Researcher: A phenylalanine on a strand, with acidic residues nearby, marks this site on the ribonuclease VapC from Verrucomicrobiota.

The target sequence is MSKDLLLDTSVVIGHLRGSIDVLALANHQEELFLPLVALGELYKGALASNRPEHNRREIDDFLLIAGLLHPDSATADAYAYISVQLKCKGVPIPENDIWIAAVALECNMPLATRDAHFRKVDGLELIFW

The starting nanobody is QVQLVESGGGSVQAGGSLRLSCAASGSISSIKYMGWFRQAPGKEREGVAALNLKYSATYYANSVKGRFTVSLDNAKNTVYLQMNSLKPEDTALYYCAAGSEGSRWWLKEEGYAYWGQGTQVTVSA

Predicted starting complex, target first:
Amino acid sequence: MSKDLLLDTSVVIGHLRGSIDVLALANHQEELFLPLVALGELYKGALASNRPEHNRREIDDFLLIAGLLHPDSATADAYAYISVQLKCKGVPIPENDIWIAAVALECNMPLATRDAHFRKVDGLELIFW
Amino acid sequence: QVQLVESGGGSVQAGGSLRLSCAASGSISSIKYMGWFRQAPGKEREGVAALNLKYSATYYANSVKGRFTVSLDNAKNTVYLQMNSLKPEDTALYYCAAGSEGSRWWLKEEGYAYWGQGTQVTVSA
């Protein structure tokens, strides 16, 4: 059985810049998803860029092949759990990464990423591209 | 074995709102996706919005982002399309569709096996 894949901000940036090809790296039958917080980071980057409208359109076109995931109270439960565990271990990661990890754990999805910070989160299945 | 019944179409002035409903019945436990498509006269049918039922993930055509919202009522097995800030170019016959097989292109017809008969939306200037 193929698994659905959660993508983080780093993977989408890599795809849009041409350093990786998400459609070639993912199994044909794996469905692709993007957490809302990662979209927020992508939109922030587009607004700050020298071609904001062009970069926004590329992000929006990417959302034609990746479904957008919306947080709910179960996401908040996973976030709280991860936050407390990282604090107890003394190994903090950026807050947005905690939210991305929370979505991955809540949905039981592997997280495709280029960011080693996620290794600090217990129970998270990681795929490095 | 899945029946889809659309409702909520009608006529509205530009800038107005409508909410379409699609009630699903039959062998619905196998459905993974529900989507909305539309066909204007003389044009090919195009995907408008879709929803992954497992994760409630959403997909929108770029032409409707920010104006249309797709949502699910699990208790009623009903998917809605809230259409705000309607424009004359939104005039079309709107179809509900459902699919049970994975695809990365949820605004393309090929992933959808079940279709409703459509509901007309007319937006006047």

How do they meet?

Modeller: All structures and outcomes here are computed, so real binding may differ. Numbering is sequential along each chain, not by an antibody scheme. The binder's CDR2 loop lies against target F33 and the strand from G67 to L69. CDR1 reaches target E31, CDR3 extends toward L23 and I65, and the framework meets D60 and D61.

Researcher: If Y to V at position 55, in CDR2, is the only difference from the starting design, does binding stay the same?

Modeller: No, predicted binding falls sharply. Binder Y55 hydrogen-bonds to target D4 and rests on F33, L69, C107 and M109. Valine keeps only F33 and L69, probably because it is too short to span the patch, and it has no hydroxyl for D4. The starting design remains the incumbent.

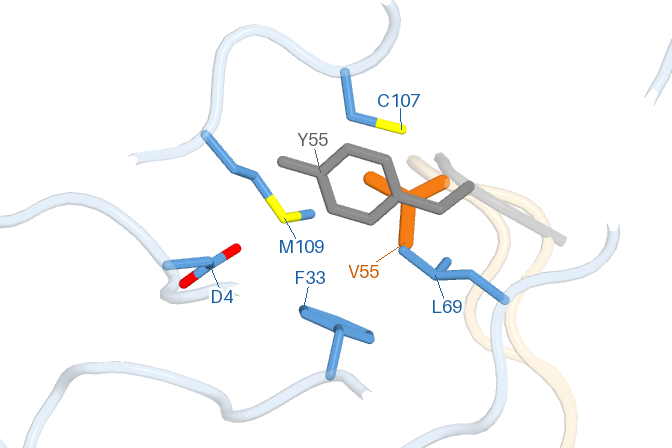
Y to V at position 55, with the old side chain gray, the new one orange, and target D4, F33, L69, C107 and M109 blue. Only one of the repeated predictions is pictured each time, with dashes for its possible hydrogen bonds; the text counts only contacts that most of the models share.

Researcher: Gain, loss or no change from N to I at position 52, also in CDR2?

Modeller: A large predicted loss. Binder N52 lies against target F33, and with isoleucine the model cannot place the binder reliably. Target E31 is also close, so a branched, wholly nonpolar side chain may suit this spot poorly.

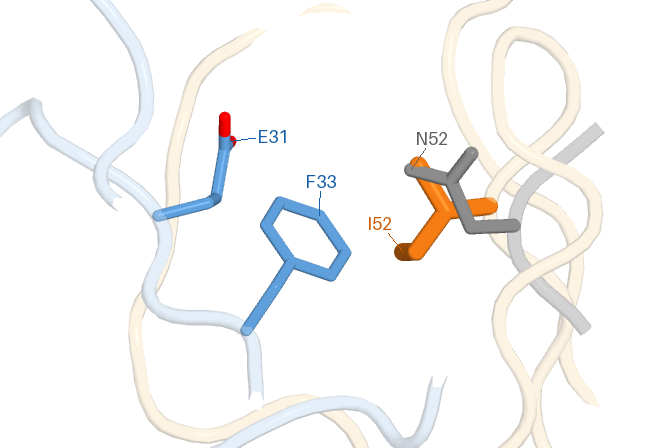
N to I at position 52, beside target E31 and F33.

Researcher: Take Y to T at position 33, A to E at position 57 and W to D at position 105. Is that candidate a better binder than the incumbent?

Modeller: No, it is predicted to be much poorer, and its placement is uncertain. In the incumbent, binder Y33 hydrogen-bonds to target E31, A57 sits against F33 and G67, and W105 touches I65. Adding acids near an acidic surface may hurt, but the three effects cannot be separated.

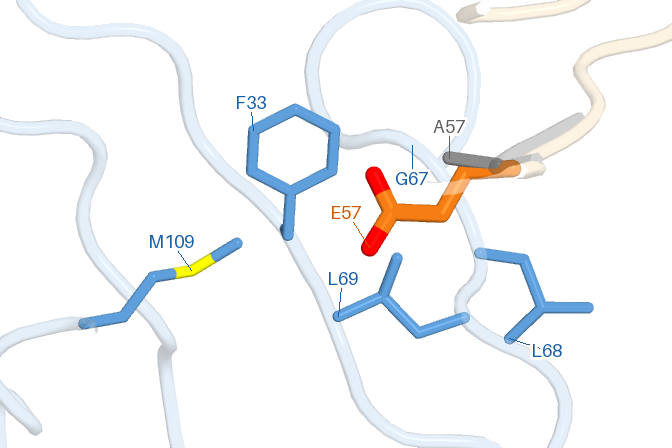
A to E at position 57, laid onto the earlier pose, with target F33, G67, L68, L69 and M109.

Researcher: With Y to M at position 55 and W to H at position 106, does binding hold steady?

Modeller: No, it is expected to drop steeply. Methionine covers the same hydrophobic patch as tyrosine but loses the hydrogen bond to target D4. In CDR3, histidine only grazes target E31, where tryptophan makes firm contact. Either substitution could be responsible.

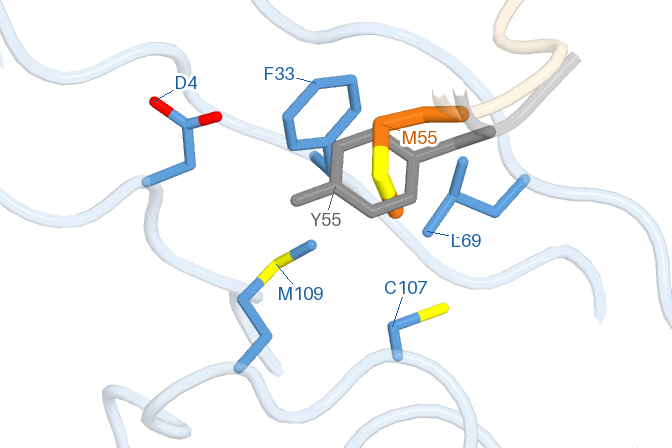
Y to M at position 55, with target D4, F33, L69, C107 and M109.

Researcher: Gain, loss or no change from Y to W at position 33, A to P at position 57 and G to Q at position 102?

Modeller: A heavy predicted loss, with no trustworthy pose. Tryptophan lacks the hydroxyl that tyrosine can offer target E31, and glutamine adds bulk where glycine just brushes that residue. Proline could distort the binder's backbone beside the target strand. None is tested alone.

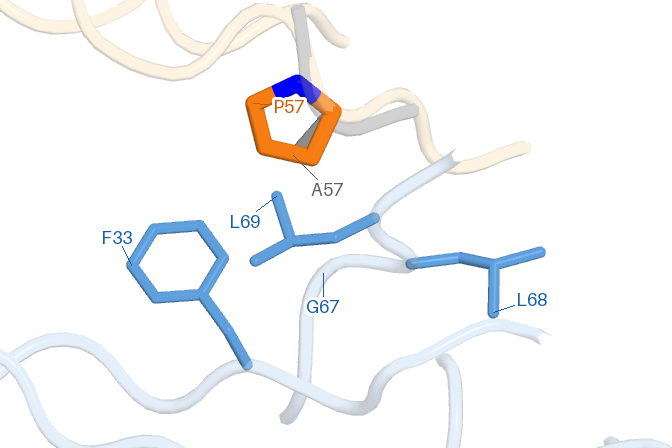
A to P at position 57, near target F33, G67, L68 and L69.

Researcher: Does the candidate with N to R at position 52, S to L at position 56 and W to P at position 105 beat the incumbent?

Modeller: Yes, it is the better binder by prediction, and all three substitutions carry forward. Binder R52 keeps contact with target F33 and adds salt bridges to D4 and E31, while Y55 now also leans on D4. Position 56 still only skims target L68 and H70, and proline gives up tryptophan's contact with I65. Arginine's long, positively charged side chain is the likeliest source of the gain, though it is not isolated.

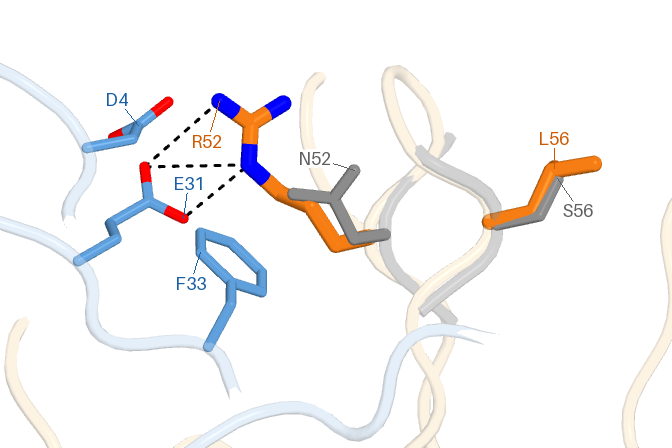
N to R at position 52 and S to L at position 56, with target D4, E31 and F33.

Researcher: If the incumbent takes Y to E at position 55, L to I at position 56 and A to T at position 57, is binding unchanged?

Modeller: No, the prediction is far weaker, with no dependable pose. Glutamate would replace the ring on the hydrophobic patch and bring a negative charge toward target D4. The two branched side chains might also crowd the target strand, so the cause stays open.

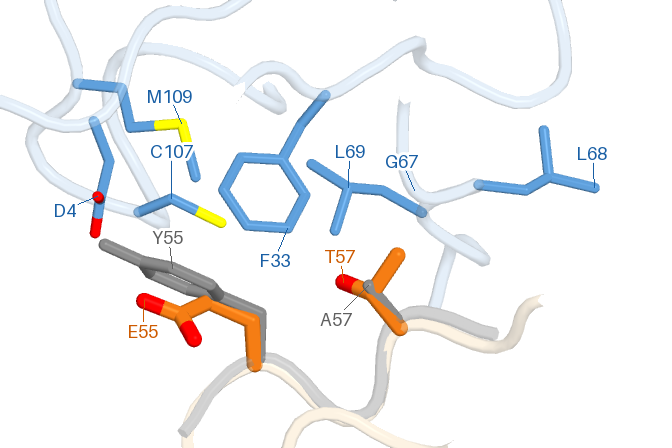
Y to E at position 55 and A to T at position 57, laid onto the earlier pose, with target D4, F33, L69, C107 and M109.

Researcher: Gain, loss or no change from Y to K at position 55 alone?

Modeller: A large predicted loss, and the binder no longer settles convincingly. Lysine could in principle pair with target D4, but it lacks a flat face for F33, L69, C107 and M109. The position seems to need both tyrosine's ring and its hydroxyl.

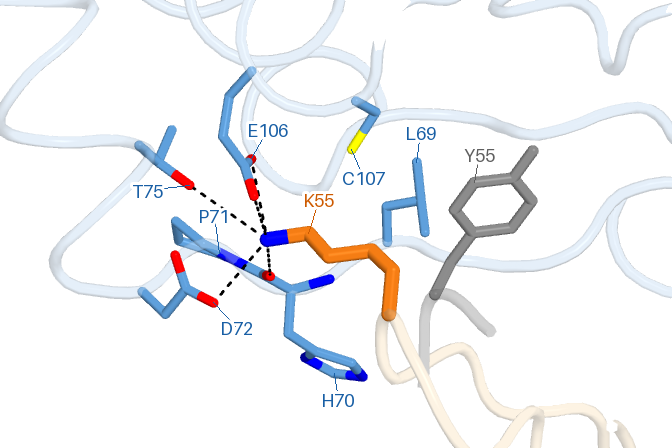
Y to K at position 55, with target L69, H70, D72, E106 and C107.

Researcher: Is the candidate with A to Q at position 57, Y to V at position 59 and R to E at position 104 the better binder?

Modeller: No, it is modelled as much poorer, with a doubtful pose. Glutamine enlarges a residue facing target F33 and G67, and valine removes the ring lying over A66 and G67. Glutamate reverses the charge of an arginine that touches target L23. Any of these might contribute.

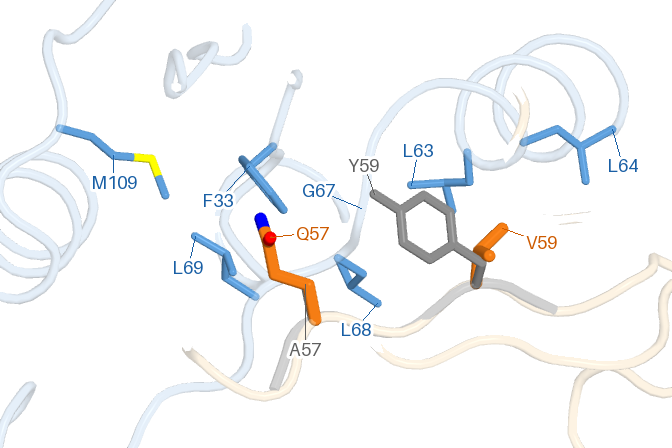
A to Q at position 57 and Y to V at position 59, laid onto the earlier pose, with target F33, L64, G67 and L68.

Researcher: If L to Q at position 107, in CDR3, is the only difference, does binding stay the same?

Modeller: No, predicted binding increases, making this the incumbent. Both side chains only graze target L64. However, neighbouring binder W106 gains a main-chain hydrogen bond with L64, while binder K65 loses its bond to the backbone of target D60. The benefit may be indirect, through the way CDR3 sits.

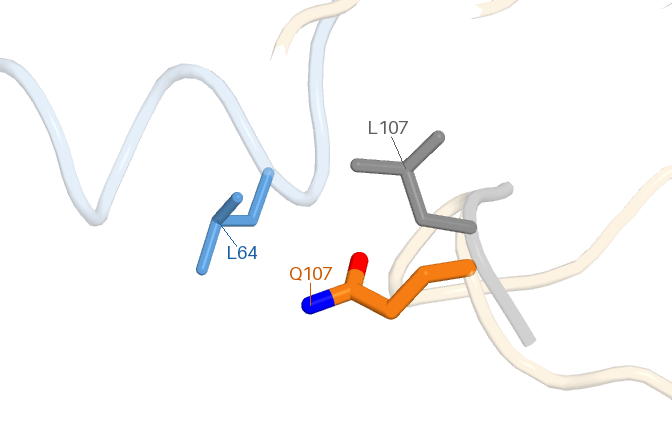
L to Q at position 107, beside target L64.

Researcher: Gain, loss or no change from Y to R at position 33, L to G at position 56 and P to H at position 105?

Modeller: A large predicted loss. Arginine forms a salt bridge with target E31, but tyrosine's close fit against it is gone. Histidine drops the contact that proline now makes with target L64. Glycine stays marginal to the interface and may loosen CDR2, where Y55 loses target L69. A new salt bridge evidently does not guarantee a gain.

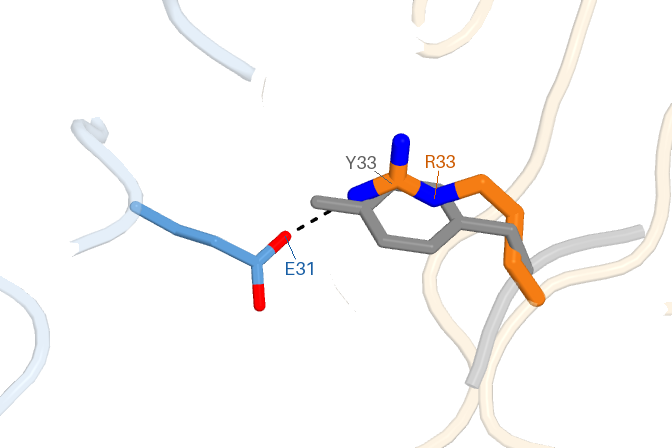
Y to R at position 33, with target E31.

Researcher: Does Y to E at position 33, by itself, make a better binder?

Modeller: No, a much poorer one in the model. Glutamate makes no lasting target contact, plausibly because E31 repels it. Binder R52 also loses its salt bridge to target D4, although binder K54 gains one, and P105 and W106 lose contacts with target L64. The disturbance reaches well beyond CDR1.

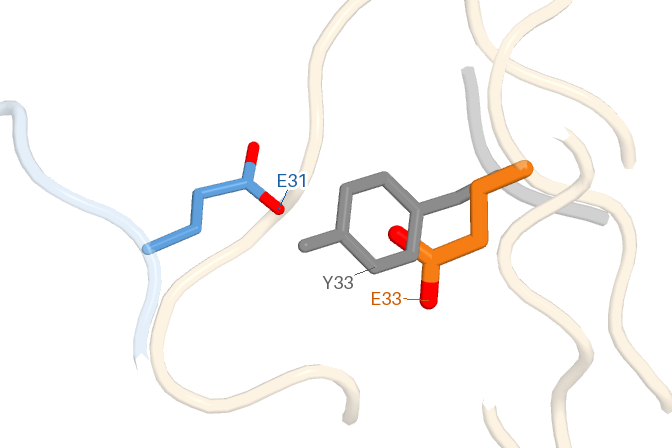
Y to E at position 33, with target E31.

Researcher: With only A to R at position 57, does binding remain the same?

Modeller: No, it is predicted to fall a long way, and no reliable pose emerges. Alanine's methyl group fits against target F33 and G67, apparently leaving little room. That agrees with every earlier candidate enlarging this residue, and here the substitution stands alone.

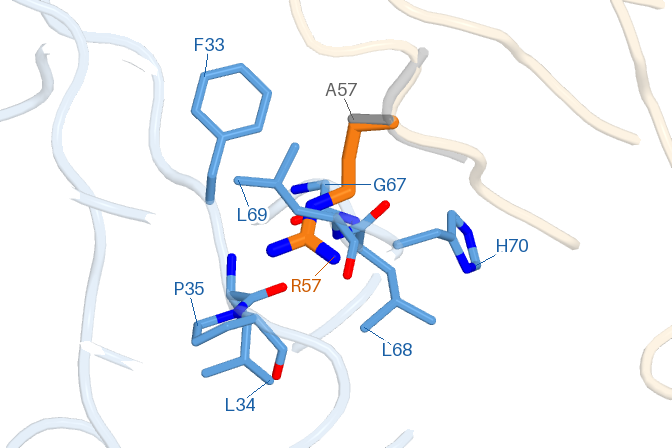
A to R at position 57, laid onto the earlier pose, with target F33, G67, L68 and L69.

Researcher: Gain, loss or no change from T to I at position 58, Y to E at position 59 and R to G at position 104?

Modeller: A steep predicted loss, with the binder's position unresolved. Binder T58 pairs backbones with target L68 and hydrogen-bonds to H70, and isoleucine lacks its hydroxyl. Glutamate removes the ring over target A66 and G67. Glycine removes a side chain that now reaches target L23, L32, I65 and the backbone of E30. Their shares are unknown.

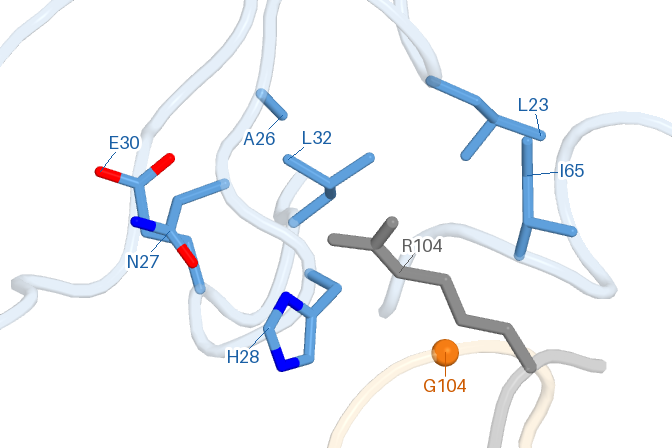
R to G at position 104, with target L23, H28, E30, L32 and I65.

Researcher: Is the candidate with A to F at position 57 and T to L at position 58 better than the incumbent?

Modeller: No, it is expected to bind far less well, and its pose is unreliable. Phenylalanine probably overfills the space by target F33, while leucine has no hydroxyl to offer H70. Either could upset the backbone pairing with target L68.

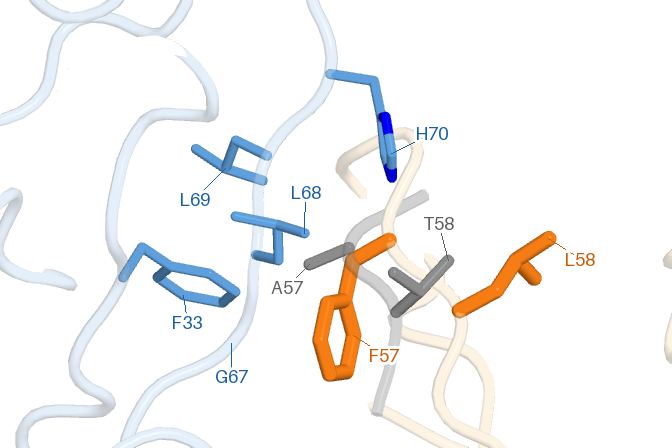
A to F at position 57 and T to L at position 58, with target F33, G67, L68, L69 and H70.

Researcher: If R to K at position 104 and P to H at position 105 are the only differences, does binding stay the same?

Modeller: Yes, predicted binding is about the same, and the incumbent stays. Lysine only brushes the target loop around H28 and the helix at I65, and histidine loses L64. Binder W106 still bonds to the backbone of L64, in a different way. The contacts do not explain the tie, though keeping a long, positive side chain may help.

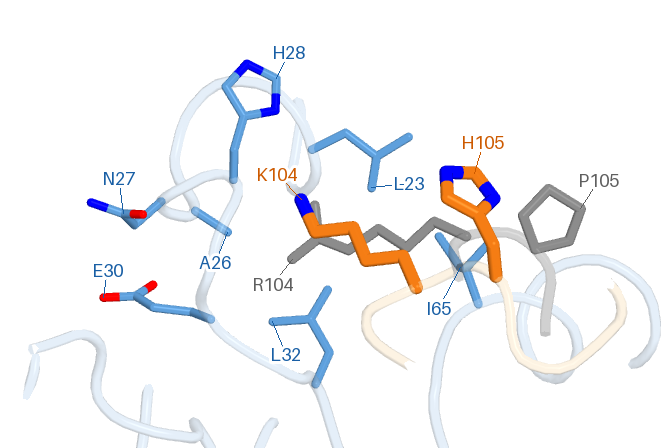
R to K at position 104 and P to H at position 105, with target L23, H28, E30, L32 and I65.

Researcher: Gain, loss or no change from T to S at position 58 and R to V at position 104?

Modeller: A large predicted loss. Serine keeps a hydroxyl, yet the hydrogen bonds to target L68 and H70 disappear. Valine, short and uncharged, makes no stable target contact. Both loops lose their hold, so neither substitution can be singled out.

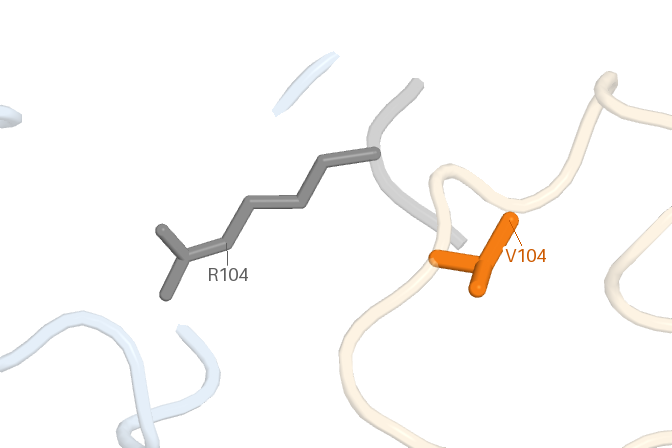
R to V at position 104, with the old binder laid onto the new pose and no target residue close enough to draw.

Researcher: With G to S at position 102 and Y to W at position 112, both in CDR3, is the candidate a better binder?

Modeller: Yes, it is predicted to be better, and both substitutions are kept. Serine rests against target E31, where glycine has no consistent contact. Neither aromatic residue at position 112 steadily touches the target. The new contact may help, or tryptophan may support the loop's shape.

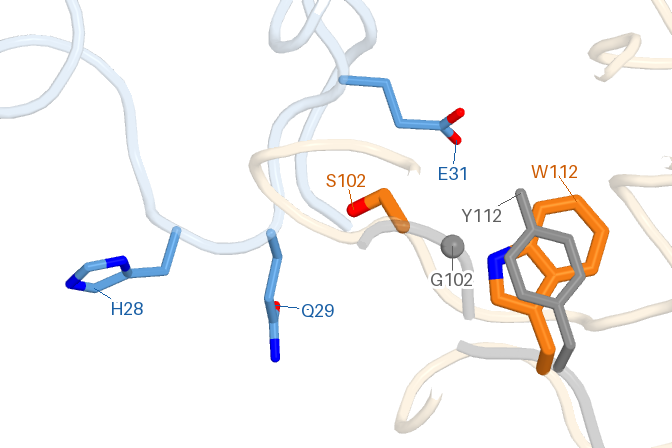
G to S at position 102 and Y to W at position 112, with target H28, Q29 and E31.

Researcher: Which design is best overall?

Modeller: That one, with a confidently modelled interface and far better predicted binding than the start. It carries R52, L56, S102, P105, Q107 and W112.

Its sequence is QVQLVESGGGSVQAGGSLRLSCAASGSISSIKYMGWFRQAPGKEREGVAALRLKYLATYYANSVKGRFTVSLDNAKNTVYLQMNSLKPEDTALYYCAAGSESSRPWQKEEGWAYWGQGTQVTVSA

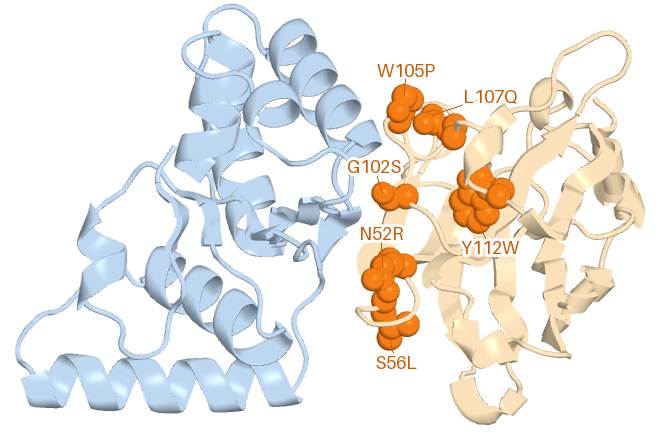
The final complex, with the target pale blue, the binder pale orange and side chains that differ from the start as orange spheres.

Researcher: What does this target want from a binder?

Modeller: The predictions favor a closely fitted CDR2. That means tyrosine at position 55 to cover the hydrophobic patch and bond to target D4, and a small alanine at 57 against F33 and G67. They also favor tyrosine at 33, bonding to target E31. With less direct evidence, they support arginine at 52 to bridge D4 and E31, threonine at 58 along the target strand, and tyrosine at 59 over A66 and G67.

In CDR3, they favor glutamine over leucine at 107, with W106 bonded to the backbone of target L64, and probably a long, positive residue at 104. Position 105 appears more tolerant. Framework N62 and K65 meet target D61 and D60, but are untested.

The predictions argue against bulk at 57, replacing the tyrosines at 33 and 55, and placing acids opposite target D4 and E31. Even on this acidic surface, positive charge seems to help only where the side chain also fits.